Student: The starting design is a nanobody against a bacterial Rieske domain-containing protein.

Target: MPHAKPDELPSGGGGRWPAAGDNFRSVQWGDMEVGYTTTGPLDCTQLYQFGGLPGGVCPCPHYGYIFEGSIRATYPNTDWPDETATAGEVYFFPAGHILIYRERTKALELNPAFALQQCMDAMQRAGQKAERAQRERELQA

Nanobody: QLQLVESGGGLVQAGGSMRLSCAASRNIDLYTVGWHRQAPGKQRELVAKIFLPFIDYADSVKGRFTISRDNTKNTVYLQMNSLKVEDTAVYYCAALNVLTVELYWGQGTQVTVSS

Predicted starting complex, target first:
Amino acid sequence: MPHAKPDELPSGGGGRWPAAGDNFRSVQWGDMEVGYTTTGPLDCTQLYQFGGLPGGVCPCPHYGYIFEGSIRATYPNTDWPDETATAGEVYFFPAGHILIYRERTKALELNPAFALQQCMDAMQRAGQKAERAQRERELQA
Amino acid sequence: QLQLVESGGGLVQAGGSMRLSCAASRNIDLYTVGWHRQAPGKQRELVAKIFLPFIDYADSVKGRFTISRDNTKNTVYLQMNSLKVEDTAVYYCAALNVLTVELYWGQGTQVTVSS
Repeated sequence: MPHAKPDELPSGGGGRWPAAGDNFRSVQWGDMEVGYTTTGPLDCTQLYQFGGLPGGVCPCPHYGYIFEGSIRATYPNTDWPDETATAGEVYFFPAGHILIYRERTKALELNPAFALQQCMDAMQRAGQKAERAQRERELQA
Repeated sequence: QLQLVESGGGLVQAGGSMRLSCAASRNIDLYTVGWHRQAPGKQRELVAKIFLPFIDYADSVKGRFTISRDNTKNTVYLQMNSLKVEDTAVYYCAALNVLTVELYWGQGTQVTVSS
């Protein structure tokens, strides 16, 4: 029966997100990515829009507990109020959010693995698009 | 304007290790940051790049070099292990803004690997 302390989870998602290193320790158990994350400060507004996420919002629902810091969720395509979760709280941020981290935040976060991968694919496409545009500028110079 | 300052270069024996740092003057979340190198008489080549969570390496350095980022310090690192004489070059940090497609370069730091 799998279990672990958060700080014993594989670094960088066991190699799936190596750039995150110790800031995103995670393992996939079943259909869920179980993560111990250190994030922020970071405002995801422009990143989600540039990454081409539908409506500029994250389709991945997040379930978690905050050890340190805070997470603000906004729901720009809805009438739902902005929410801020702080240290010592569990949270559920439904799909359709934009996350804003005003400070360094440590959390345990559970994400449906498929939905998380959709977000990652969008970010990868954004980076590739920018690189192609930069190469095109150099060839036309 | 984004400023990039490289540090950590110098002289090292083959088989040794060295870590380069690239300190950015502001937040780099929206940038693809990379290390490039240029040996005398050769064209500048990409060594490694990072755009969270994505990393890419040149084939010649895979398994020996590791790029990483400290989100709290606006700093990108290149850990270079098992260094070879052919790794001798000036190493440059570059950052590409993924929104504006503006490209910024650092001044470079010399890495010399002796046999």

How does it sit?

Tutor: All structures and binding effects here are predictions; none of these binders has been made or assayed. Numbering is sequential along each chain, without an antibody scheme.

The binder's CDR2 lies against target Trp17 to Ala19 and a helix bearing Met120, Met123 and Gln124. CDR3 follows that helix from Ala130 to Arg137 and also reaches target Gln46 and Phe50. CDR1 meets target Leu42, Gln46 and Leu47, while binder Lys49 forms a salt bridge with target Glu131.

Student: What does Val101Tyr do?

Tutor: This candidate is predicted to bind more weakly. In CDR3, Val101 rests against target Ala133, Gln134 and Arg137, with a backbone hydrogen bond to Arg137. Tyrosine may be too bulky there, though it cannot be placed reliably.

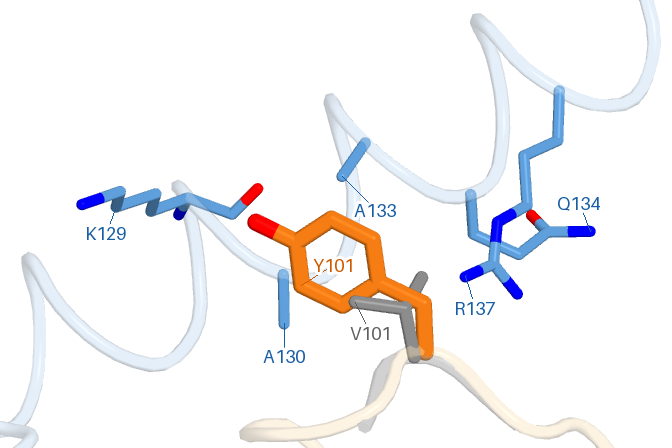
Val101Tyr overlaid on the earlier pose near target Ala133, Gln134 and Arg137, with the old side chain gray, the new orange and target residues blue. Only one of the repeated predictions is pictured each time, with dashes for its possible hydrogen bonds; the description keeps to bonds found in a majority of the models.

Student: And Phe54Trp with Val101Arg?

Tutor: The pair is predicted to bind much more weakly. Phe54, in CDR2, contacts target Met120, Met123 and Gln124. Tryptophan could crowd them, or the new arginine could repel target Arg137, but the pose is uncertain and neither replacement is isolated.

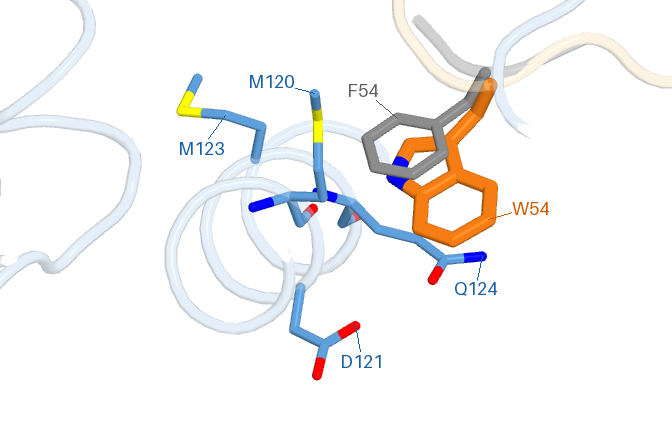
Phe54Trp overlaid on the earlier pose beside target Met120, Met123 and Gln124.

Student: How about Val98Phe?

Tutor: Weaker binding is predicted. Val98, in CDR3, sits between target Phe50 and Ala130, where a ring may not fit. The new contacts are uncertain.

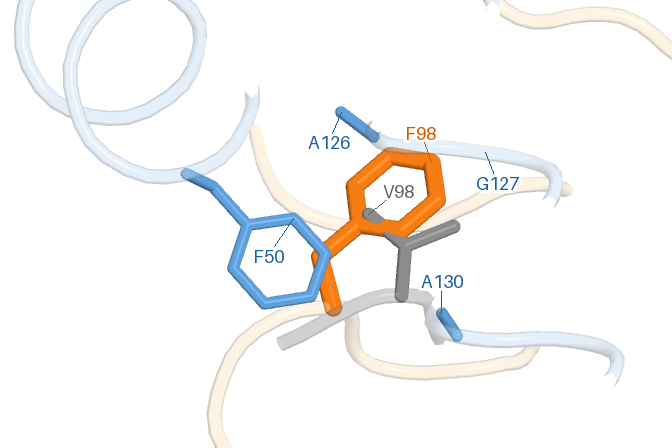
Val98Phe with target Phe50, Ala126, Gly127 and Ala130.

Student: What happens with Pro53Phe plus Leu96Ser?

Tutor: That candidate is expected to bind far more weakly. Pro53 in CDR2 touches target Trp17 and Met120; Leu96 in CDR3 touches target Ala130, Glu131 and Gln134. Losing either proline's rigidity or leucine's nonpolar bulk could hurt, but no dependable pose emerges.

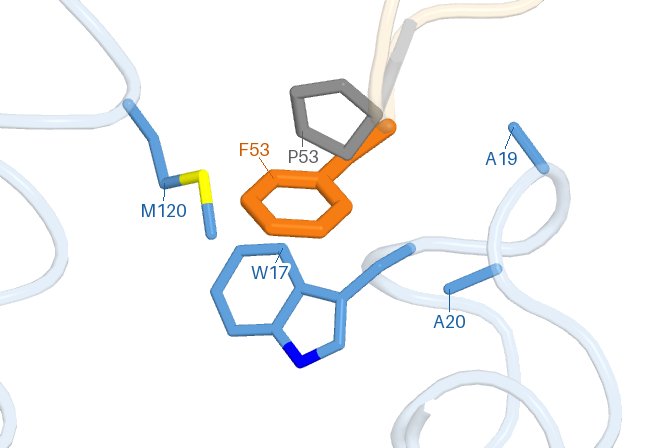
Pro53Phe overlaid on the earlier pose near target Trp17, Ala19 and Met120.

Student: And Ile55Thr with Val101Ile?

Tutor: This one is predicted to bind much more tightly and replaces the starting design as the current lead. In CDR2, the smaller, polar Thr55 keeps target Ala19 but loses Pro18. Ile101 trades packing on target Arg137 for Ala130, retaining Ala133, Gln134 and the backbone hydrogen bond.

Binder Leu52, Pro53 and Phe54 gain target Met123, Ala20 and Trp17, respectively, while binder Asp29 and Val98 ease away from target Leu42 and Phe50. Isoleucine's extra carbon may suit the helix surface, but either replacement could be responsible.

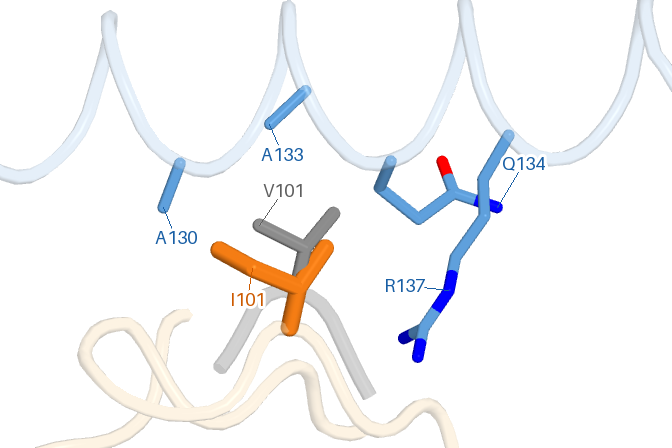
Val101Ile with target Ala130, Ala133, Gln134 and Arg137.

Student: What does Leu103Asn do to that lead?

Tutor: Predicted binding becomes far weaker. Leu103, in CDR3, lies against target Gln134, whereas asparagine only grazes Gln134 and Glu138. Nonpolar cover over the glutamine's carbons seems useful, and binder Val98 regaining target Phe50 does not compensate.

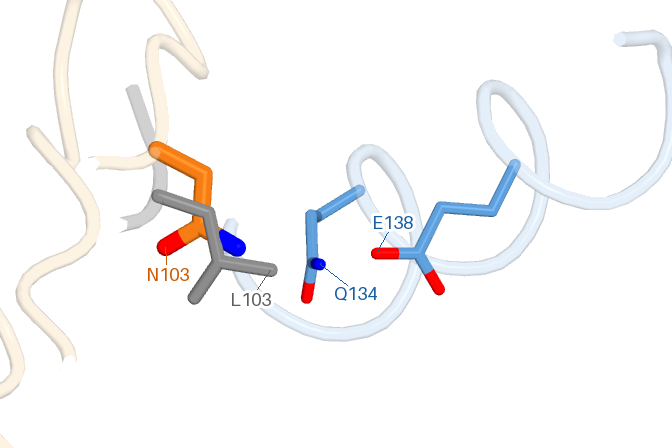
Leu103Asn beside target Gln134 and Glu138.

Student: And Asp29Ala?

Tutor: It is predicted to bind more tightly, so Ala29 joins the current lead. Both side chains at this CDR1 position merely brush target Pro41 and Leu42, so local contacts do not explain the gain. Removing the charge may let the binder settle differently: its framework Thr72 now meets target Arg104, and its Val98 meets target Phe50 and Gly127.

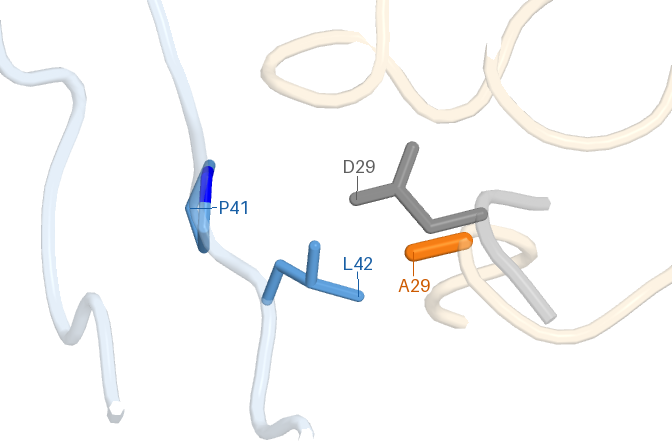
Asp29Ala beside target Pro41 and Leu42.

Student: How does Leu96Val fare?

Tutor: The candidate is predicted to bind much more weakly. Valine is still nonpolar but may be too short to span target Ala130, Glu131 and Gln134 as leucine does. Its placement is unresolved.

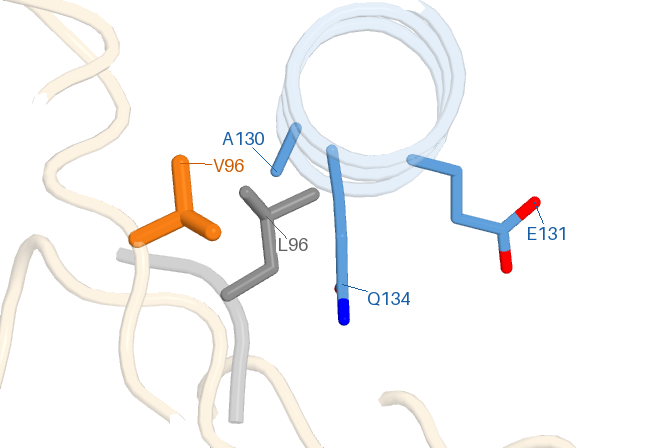
Leu96Val with target Ala130, Glu131 and Gln134.

Student: What about Thr100Trp?

Tutor: Far weaker binding is expected. Thr100, in CDR3, makes a backbone hydrogen bond to target Arg137; tryptophan loses it and hardly contacts that residue. Binder Val98 also leaves target Phe50 and Gly127, suggesting that the large ring shifts the loop.

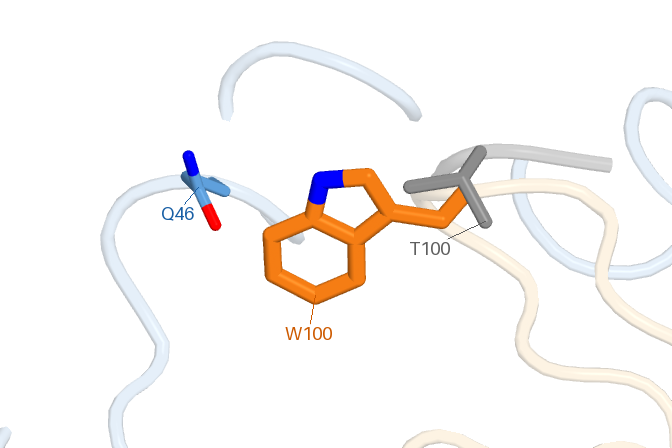
Thr100Trp with target Gln46.

Student: And Thr32Val?

Tutor: Predicted binding is about the same, and the current lead keeps threonine. In CDR1, Thr32 skims target Glu131, while valine packs against Gly127 and Glu131. Binder Val98 loses target Gly127, perhaps cancelling the benefit.

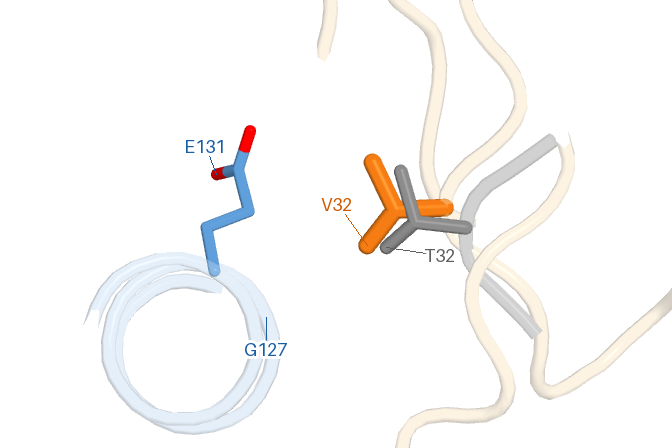
Thr32Val beside target Gly127 and Glu131.

Student: What comes of Phe54Asp with Leu99Phe?

Tutor: This pair is predicted to bind far more weakly. Phe54 covers target Trp17, Met120, Met123 and Gln124, and Leu99 in CDR3 lies on target Gln46 and Phe50. One replacement puts charge beside a largely nonpolar patch and the other adds bulk. There is no trustworthy pose, and this candidate cannot separate their effects.

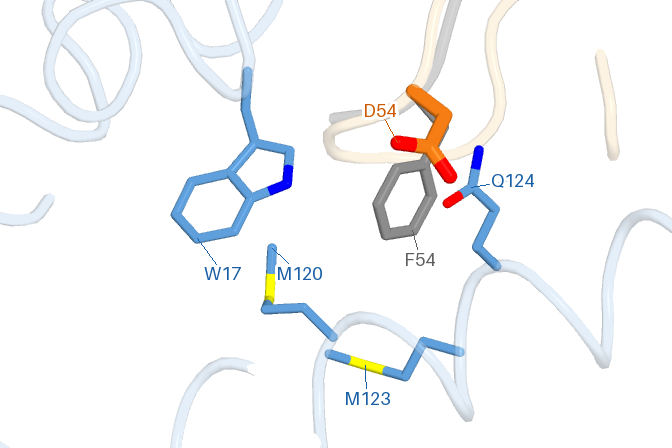
Phe54Asp overlaid on the earlier pose near target Trp17, Met120, Met123 and Gln124.

Student: And Lys49Glu with Leu52Ile?

Tutor: Much weaker binding is predicted, with an uncertain pose. In CDR2, Lys49Glu puts a like charge where the salt bridge to target Glu131 was, and Leu52Ile reshapes a side chain touching target Met123. Repulsion is plausible, but either replacement could contribute.

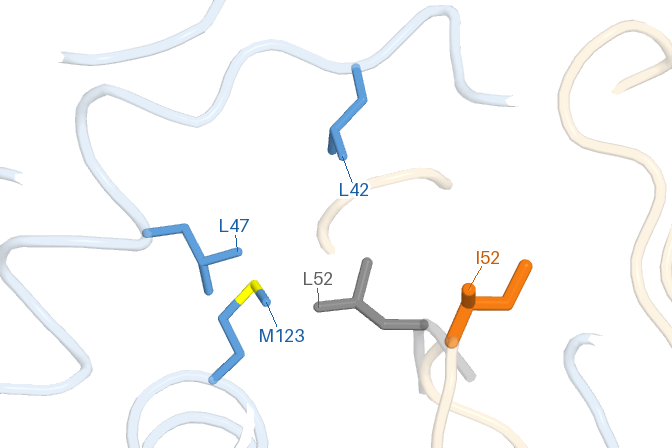
Leu52Ile overlaid on the earlier pose near target Leu42, Leu47 and Met123.

Student: What about Thr32Val together with Phe54Asp?

Tutor: The combination is predicted to bind more tightly and becomes the current lead. Val32 firms up the contact with target Glu131. Asp54 gives up target Trp17, Met120 and Met123 but stays against Gln124 and hydrogen bonds to it, as a carboxylate can with an amide.

Binder Phe51 moves from target Leu47 to Met123, binder Leu52 moves from target Met123 to Ala19 and Ala20, and binder Leu30 loses target Leu42. Since Thr32Val alone changes little, Asp54 probably helps, possibly only alongside Val32. That casts suspicion on Leu99Phe in the earlier pair without proving it harmful.

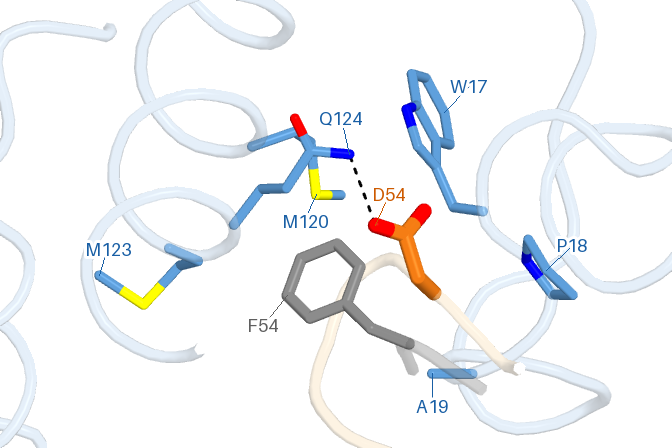
Phe54Asp with target Trp17, Met120, Met123 and Gln124.

Student: What does Leu96Val do in this background?

Tutor: Again, it is predicted to bind far more weakly. Valine keeps target Gln134 but loses Ala130 and Glu131. Binder Ile101 also loses target Ala130, although binder Phe51 gains target Phe50. This supports the idea that leucine's reach matters.

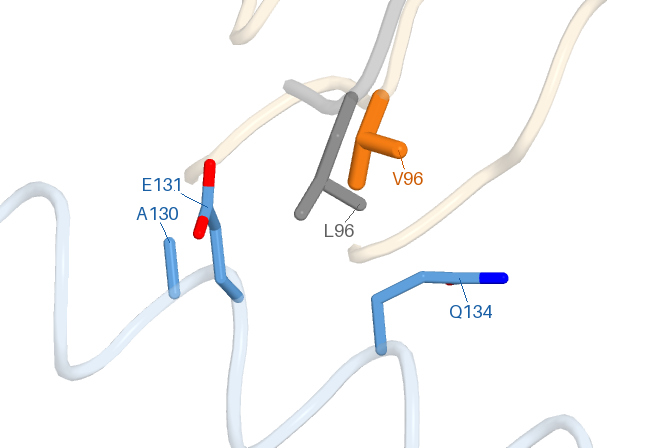
Leu96Val beside target Ala130, Glu131 and Gln134.

Student: And Thr55Trp?

Tutor: Predicted binding is much weaker. Thr55 touches both target Pro18 and Ala19 in the current lead, while tryptophan keeps only Pro18. Its ring is probably too large to settle there.

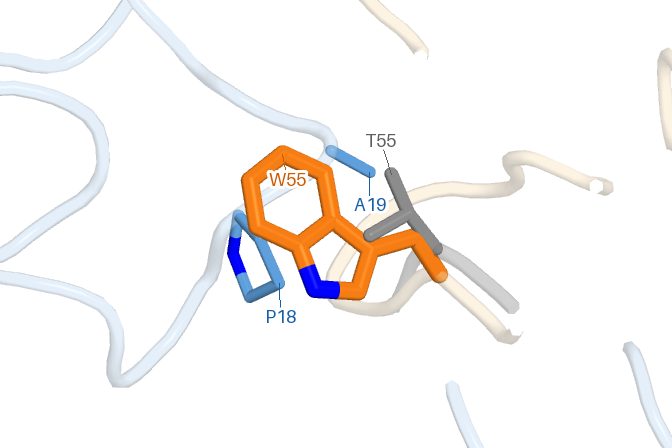
Thr55Trp beside target Pro18 and Ala19.

Student: Which design comes out best overall?

Tutor: The one carrying Asp29Ala, Thr32Val, Phe54Asp, Ile55Thr and Val101Ile. It is predicted to bind far more tightly than the start, with a confidently modelled interface.

Final design: QLQLVESGGGLVQAGGSMRLSCAASRNIALYVVGWHRQAPGKQRELVAKIFLPDTDYADSVKGRFTISRDNTKNTVYLQMNSLKVEDTAVYYCAALNVLTIELYWGQGTQVTVSS

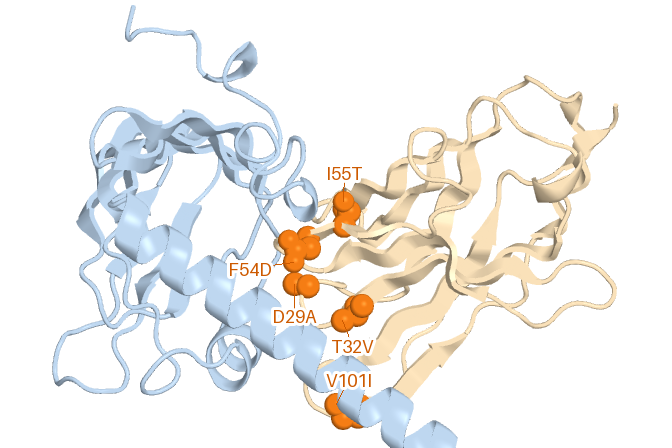
The whole final complex, with the target pale blue, the binder pale orange and side chains that differ from the start as orange spheres.

Student: So what does this target want from a binder?

Tutor: The predictions favor medium-sized aliphatic side chains in CDR3: Leu96, Ile101 and Leu103 along the target helix around Gln134, Val98 at target Ala130, and Leu99 at target Gln46 and Phe50. They favor retaining positively charged Lys49 opposite target Glu131, and the binder's nonpolar Phe51, Leu52 and Pro53 over the patch formed by target Trp17, Ala19, Met120 and Met123.

Around these, the favored binder has a small, uncharged Ala29, a compact Thr55, and Asp54 hydrogen bonding to target Gln124, with Val32 also present. The predictions argue against shortening binder Leu96, making position 103 polar, or placing large aromatics at 55, 98, 100 or 101. Reversing the charge at binder position 49 or putting phenylalanine at 53 or 99 also looks risky, though that evidence comes only from paired replacements.